The target was the STAS/SEC14 domain-containing protein of Oceanicoccus sagamiensis.

Target sequence: MLKLKPPKLVVLMSIKSVWESKHQLYNLYLGKVGVDDLIEATLHFSGSAKADDLHTIICDWTLADIADMTVADLDRLVAHVGAWAKTSPDVKQAVVMPGDESRQGLASMYGFLSDNLPWQVEVFASLEEARAWLDA

Starting nanobody (VHH), numbered sequentially along its chain: QVQLQESGGGLVQAGGSLRLSCAASGYTSIIDATGWYRQAPGKEREFVAAIFQNGNTFYADSVKGRFTISRDNAKNTVYLQMNSLKPEDTAVYYCAARPRRSGRRSYWGQGTQVTVSS

Modelled complex:
């Protein structure tokens, strides 16, 4: 009889991250992502030694469920991003949010709330458009 | 550059209504969103409502269901209809407009006072 493990629940990470270069971070958000997860990720990356060389971030929400995200959640997130932006001010952040008007609207609201930060924040319906903007 | 002029503030009794206006003038390329912030004495400025070029609207939880933001493109004016006003709505209300894809800061008006008496 082959060695048989009992069934496991596979716990999916809500955020998968890849440093695509010394200067570029790619984040893929998976399933239901809460604001506390986003804040924890922000604190993690801002405290990383690699943050010193960071210039571009892609935040890819293609596979994410944001149905429970509120404007109050975005305000909290922007406060932590603002603290990060003080130490890493030369950053372009591309937010990839395909989907319906509700999803795109929340992403655009993040851009509006982050306007007074030193980062350049733009929202795109596709990863291709985001990469073209970052490569320009 | 864009100039924003707020109007419509004033003194009103609790339960009353006011309509704020934010008229835009001057040269601009594209404005992605226009919205309202407010600041009470001794408190941080807080988001109230915003309307985007595509018509999407967003509201702070504290005003949802009582305030309505709208736009008249012919007059280049954004309105904030404020109903069922409460003393805690007392603040200076600022209009802000965010330009698209520029890294440029938002344009801000000078503010208009709203005072809600109990």

All structures and changes in binding described here were computed predictions rather than measurements.

The first step was R98→D in the binder's CDR3. The arginine had formed a salt bridge with target D115, hydrogen-bonded to the backbone of target G111 and V121, and lain against G111, F112 and D115. In a word, the predicted binding was worse, and by a wide margin. The variant could not be placed reliably on the target. Aspartate was probably too short to reach the same partners, and it would have set a negative charge beside that of D115.

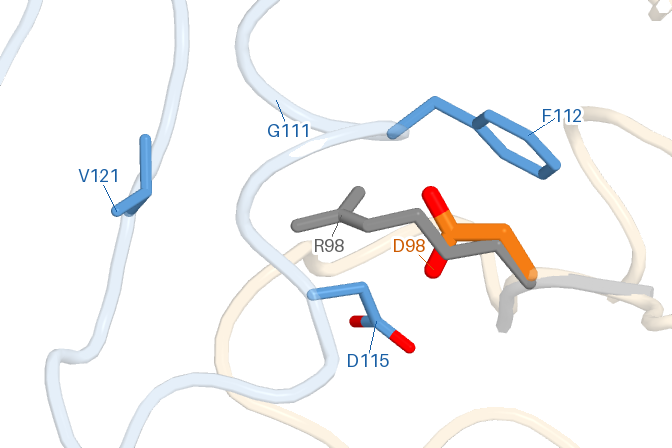
Binder R98→D beside target G111, F112, D115 and V121, with the old side chain in gray, the new one in orange and the target's residues in blue. Throughout, dashed lines are the polar contacts of just the one model drawn; a bond that most other predictions lack is treated as absent in the text.

The next step, again from the starting design, was G35→A in CDR1, where the glycine only grazed target F112. With this substitution introduced, the predicted affinity fell sharply. No dependable binding arrangement emerged, so the cause could only be inferred: there may have been too little room near F112 for even a methyl group.

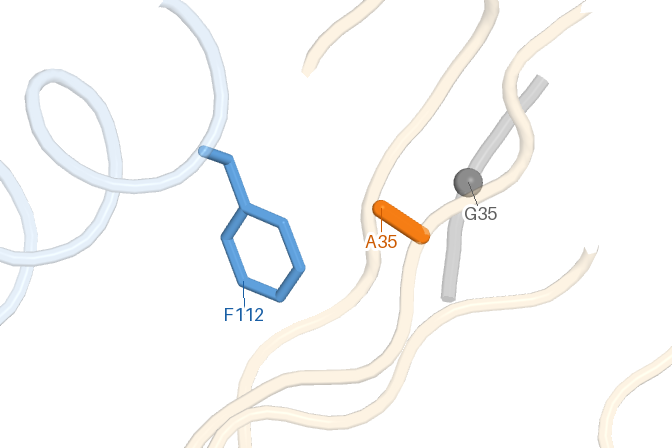
Binder G35→A, shown with target F112.

In CDR3, A96→V replaced an alanine that was likewise in marginal contact with target F112. In terms of modelled binding, the variant was far superior to the running best and took its place. The valine rested against the F112 ring, suggesting that its two additional methyl groups filled hydrophobic space that alanine had left open.

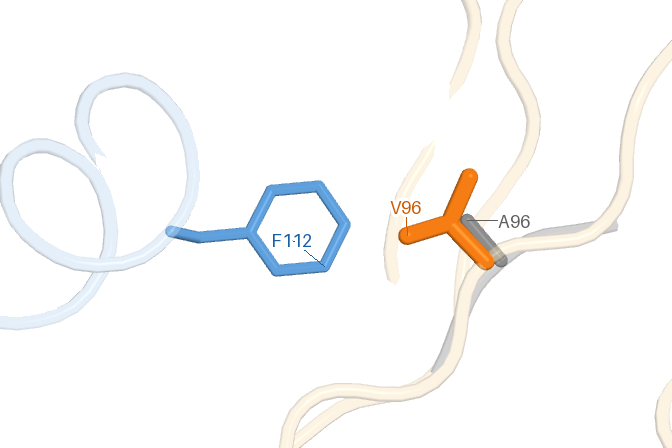
Binder A96→V, shown with target F112.

With V96 carried forward, G35→R put a long, positively charged side chain in place of the CDR1 glycine at the edge of target F112. The predicted result was much worse, and the substitution was discarded. The complex had no well-defined geometry. Arginine probably crowded the site, and an aromatic surface would have offered limited compensation for burying its charge.

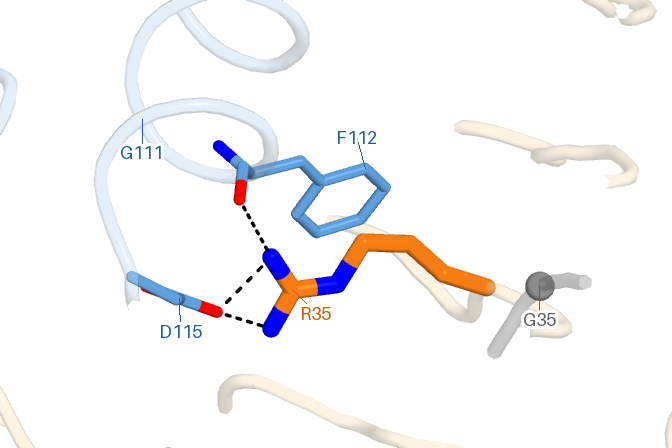
Binder G35→R among target G111, F112 and D115.

The substitution S106→V altered a CDR3 serine that hydrogen-bonded to D115, in a target loop, through both its backbone and its side chain. Once valine was in place, the computed affinity dropped steeply, and serine was retained. The new contacts could not be assigned with confidence. Valine has no hydroxyl to offer a carboxylate, and its branched side chain may also have disturbed the backbone hydrogen bond.

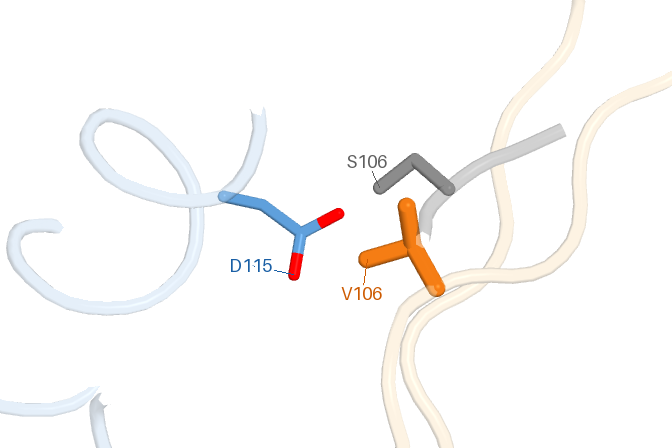
Binder S106→V next to target D115.

Another step, G35→K, exchanged the CDR1 glycine bordering target F112 for lysine. As a binder, this variant was predicted to be far inferior to the running best. It took up no convincing position on the target. Although lysine is flexible, it presumably still demanded more room than the site allowed.

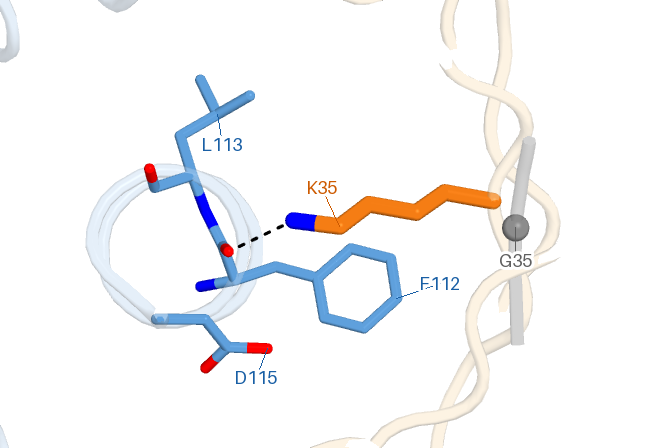
Binder G35→K among target F112, L113 and D115.

The opposite charge came with G35→D, at the same glycine and its faint contact with target F112. The prediction was much worse, and glycine stayed. No trustworthy complex was obtained. Because neutral, basic and acidic replacements had all fared badly, a need for glycine's small size or backbone freedom was a likelier explanation than charge.

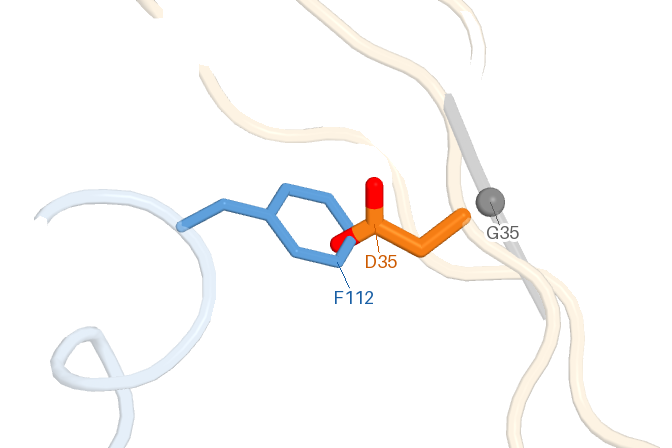
Binder G35→D near target F112, with the variant laid onto the earlier design's pose.

In CDR2, N54→D changed an asparagine that lightly brushed E101, on a target helix. With aspartate introduced, the expected affinity fell substantially, so asparagine was kept. The new residue had no consistent partner on the target, and binder A50 lost its contact with target M109. Since asparagine and aspartate are almost identical in shape, repulsion from the negatively charged E101 was a plausible cause.

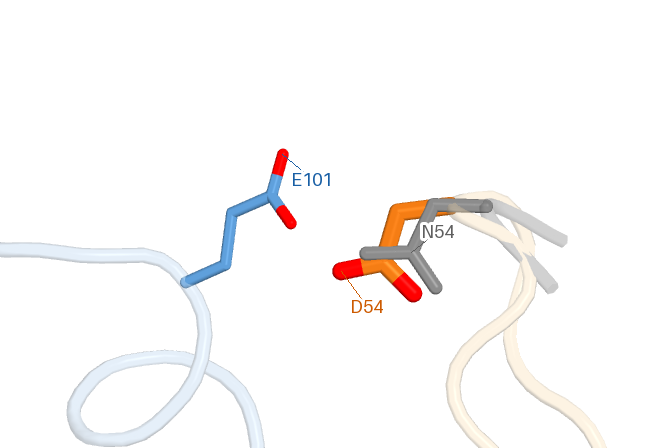
Binder N54→D next to target E101.

Also in CDR2, F52→I replaced a phenylalanine that lay against the target's helical residues S108 and M109. In predicted binding, the variant was superior to the running best and succeeded it. Isoleucine kept the contact with M109 and met target G105 in place of S108. Elsewhere, close packing against target D115 passed from binder R98 to binder S106. A compact, branched side chain may have fitted this stretch of helix more comfortably than a broad ring, particularly as G105 has no side chain to hold a neighbour away.

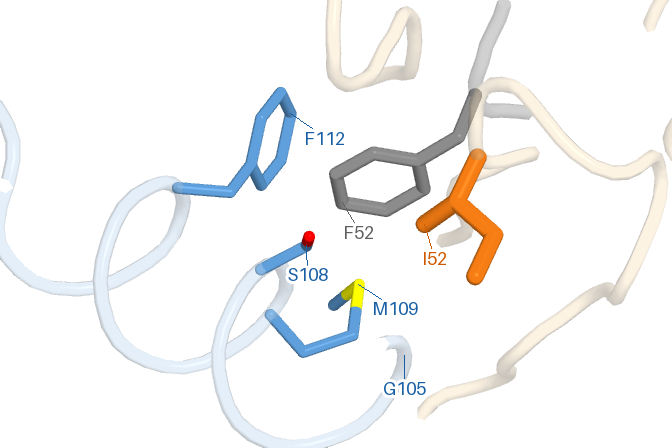
Binder F52→I among target G105, S108, M109 and F112.

The following step, I52→T, acted on the newly installed isoleucine, which touched target G105 and M109. Summed up in a word, the prediction was better, and T52 joined V96 in the running best. Threonine contacted the same target residues, while binder N54 now settled against target E101. Threonine keeps the branching of isoleucine but is smaller and more polar, so the trend at this position suggested that less bulk let CDR2 sit more snugly on the target.

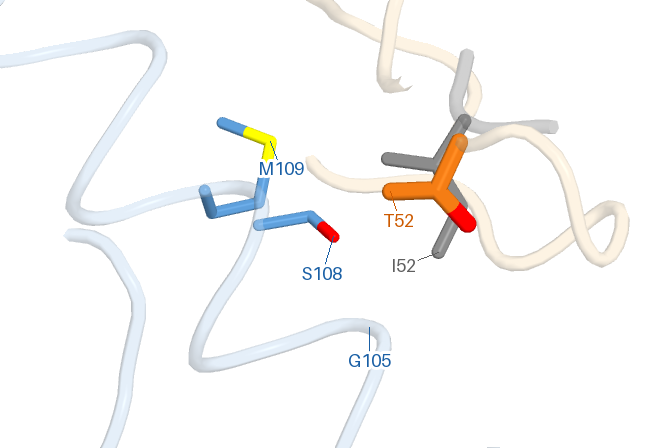
Binder I52→T beside target G105, S108 and M109.

On this background, G35→I placed a branched hydrophobic residue where the CDR1 glycine skimmed target F112. The substitution lowered the predicted affinity greatly and was not retained. The binder's placement became uncertain. Isoleucine is ordinarily a good partner for phenylalanine, so the result strengthened the inference that this position lacked space for a side chain of any chemistry.

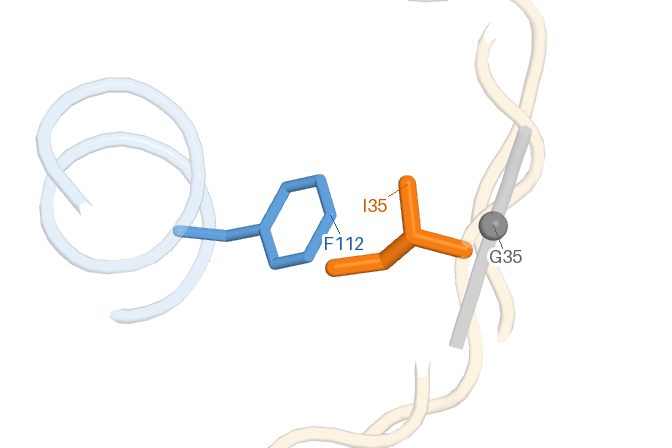
Binder G35→I, shown with target F112.

Elsewhere in CDR1, D32→E lengthened an aspartate that only just reached target S108. For binding the target, the variant was computed to be on par with the running best, which kept D32. Glutamate both hydrogen-bonded to S108 and packed against it. These added contacts brought no clear benefit, perhaps because they were offset by the cost of ordering a longer side chain and displacing water.

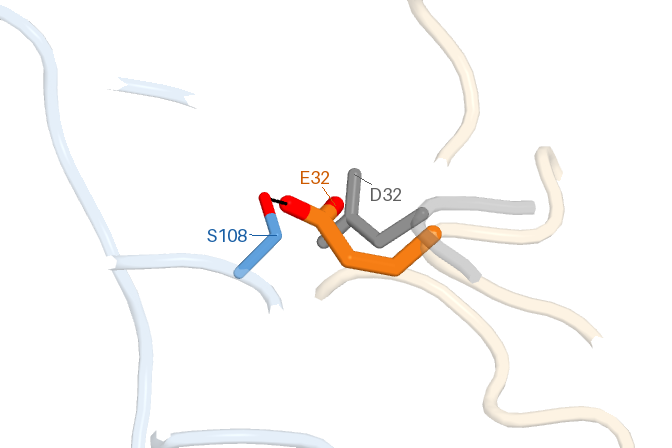
Binder D32→E next to target S108.

The substitution R105→N shortened a CDR3 arginine that hydrogen-bonded to the backbone of the target loop at D115 and L117. The predicted effect was essentially neutral, and the running best was unchanged. Asparagine made only glancing contact with D115. The contacts did not explain why losing those bonds cost so little, although exposed hydrogen bonds can often be replaced by bonds to water.

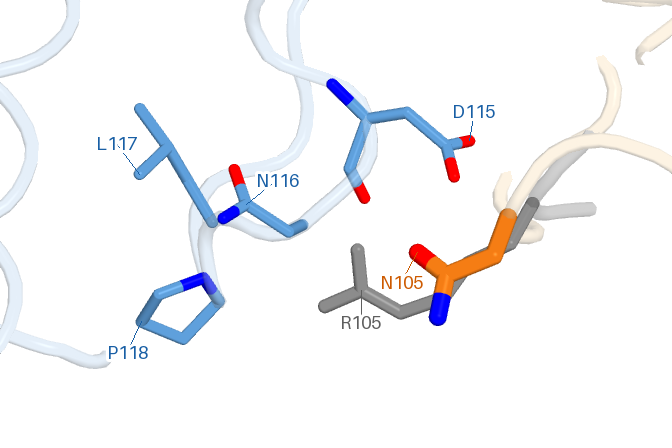
Binder R105→N beside target D115, N116, L117 and P118.

With V96→W, a large aromatic residue replaced the CDR3 valine seated against target F112. After this change, the modelled affinity fell a long way, and valine remained. No reliable arrangement of the two proteins was found. Taken with the earlier result for alanine, this pointed to a space of limited size beside F112, which alanine underfilled and tryptophan overfilled.

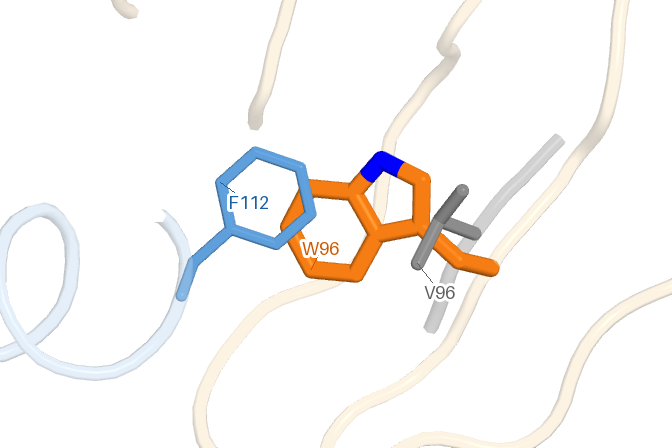
Binder V96→W, shown with target F112.

In CDR2, F58→V removed a ring that spanned target V71, G105, L106 and M109, a largely hydrophobic helical patch. The resulting binder was predicted to be far inferior to the running best and was set aside. Valine reached only V71 and M109, and the binder shifted on the target. Binder F47 lost contact with target V71 and M109, as did binder T52 with target G105. In exchange, binder D32 packed against and hydrogen-bonded to target S108, and binder Y37 bonded to the backbone of target F112. The ring probably held its neighbours in register as well as covering the patch, a role the new polar contacts apparently could not replace.

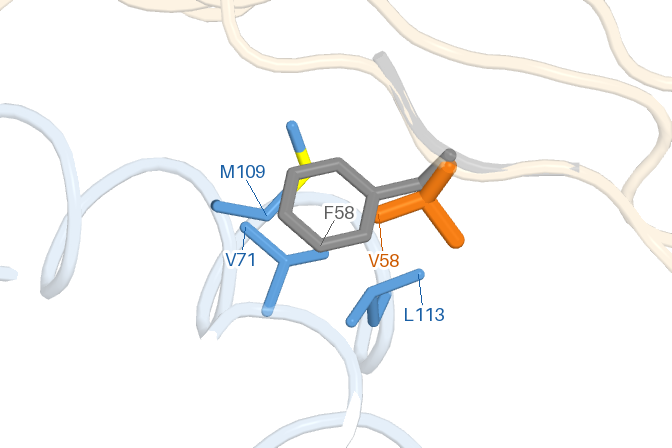
Binder F58→V near target V71, M109 and L113, with the old binder laid onto the new pose.

The step G103→E added an acidic side chain to a CDR3 glycine that made slight contact with E122, on a target strand. Neutral best described the predicted outcome, and glycine was kept. The glutamate merely brushed target Q120. It may have pointed mostly into solvent, avoiding the like charge of E122 while gaining nothing useful.

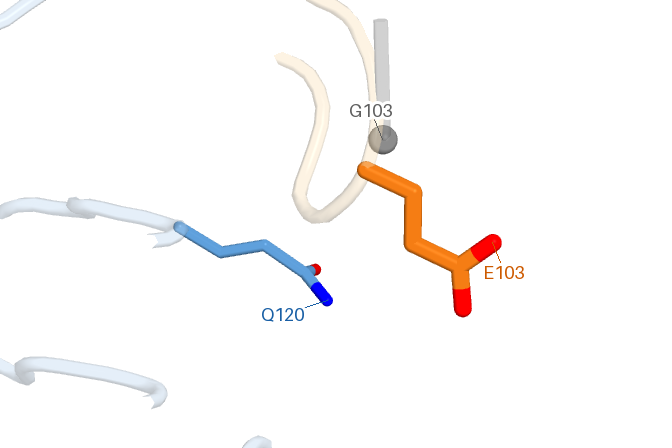
Binder G103→E next to target Q120.

In CDR1, A33→I enlarged an alanine that sat against target F112. With isoleucine present, the predicted affinity held about steady, and the substitution was not carried forward. The larger residue reached target M109 as well as F112, and binder D32 gained a hydrogen bond to target S108. However, binder T52 no longer packed against target M109, nor binder S106 against target D115, so gains and losses may have cancelled.

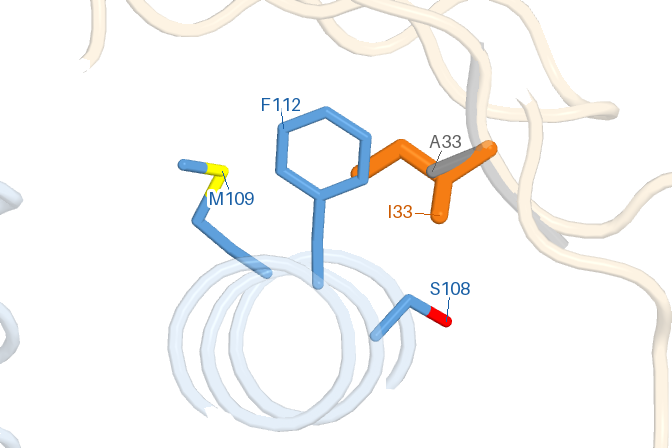
Binder A33→I among target S108, M109 and F112.

The substitution D32→L put a hydrophobic residue in place of the CDR1 aspartate at the fringe of target S108. In terms of expected binding, it left the binder far inferior to the running best. The variant had no credible placement from which to read contacts. As glutamate had been tolerated, the position seemed to need an acidic or at least polar group, perhaps for solvation or loop shape; the weak contact with S108 did not itself account for so large a loss.

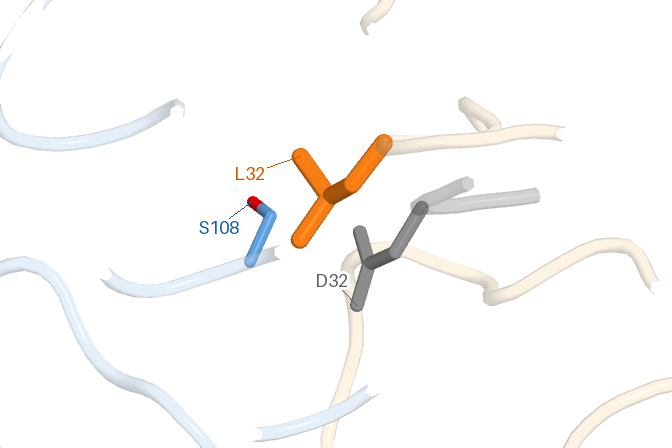
Binder D32→L next to target S108.

The best design overall was F52→T + A96→V, with position 52 reached by way of isoleucine. It was predicted to bind far better than the starting nanobody, and its interface was modelled with confidence.

Final sequence: QVQLQESGGGLVQAGGSLRLSCAASGYTSIIDATGWYRQAPGKEREFVAAITQNGNTFYADSVKGRFTISRDNAKNTVYLQMNSLKPEDTAVYYCVARPRRSGRRSYWGQGTQVTVSS

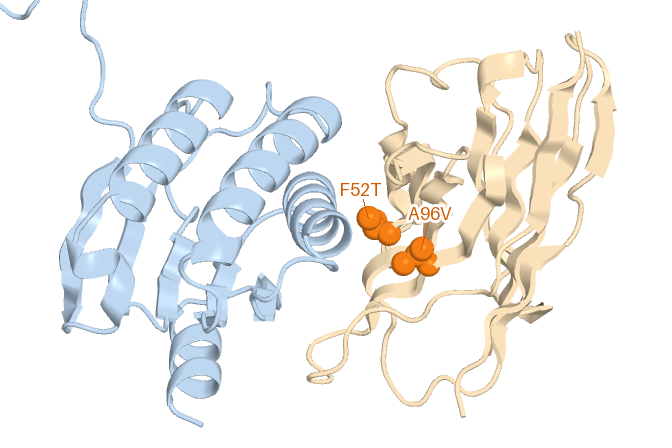
The whole final complex, with the target in pale blue, the binder in pale orange and the side chains that differ from the start (F52→T + A96→V) as orange spheres.

Taken together, the predictions favored a closely fitted, mostly hydrophobic surface over the target's helical residues V71, M109 and F112. Binder A33, A50 and V96 surrounded F112 together with the framework residues Y37 and F47, while binder F47 and F58 covered V71 and M109. Size appeared decisive here: the preferred binder residues were valine at 96, a small branched threonine at 52, an aromatic ring at 58 and glycine at 35. Binder Y37, F47 and A50 were never varied, so their importance rested on contacts alone.

Beside this patch, the predictions favored polar anchoring to target D115, through the positive charge of binder R98 and the hydroxyl of binder S106. They also preferred a neutral amide at binder 54, which in the final design touched target E101 and hydrogen-bonded to Q104, and an acidic residue at binder 32. Binder R101, also never varied, engaged the target strand from E122 to F124, while binder positions 33, 103 and 105 each tolerated the one replacement tried. The changes to avoid for predicted binding were a side chain at 35, great bulk at 96, loss of the ring at 58, negative charge at 54 or 98, and hydrophobic replacements at 32 or 106.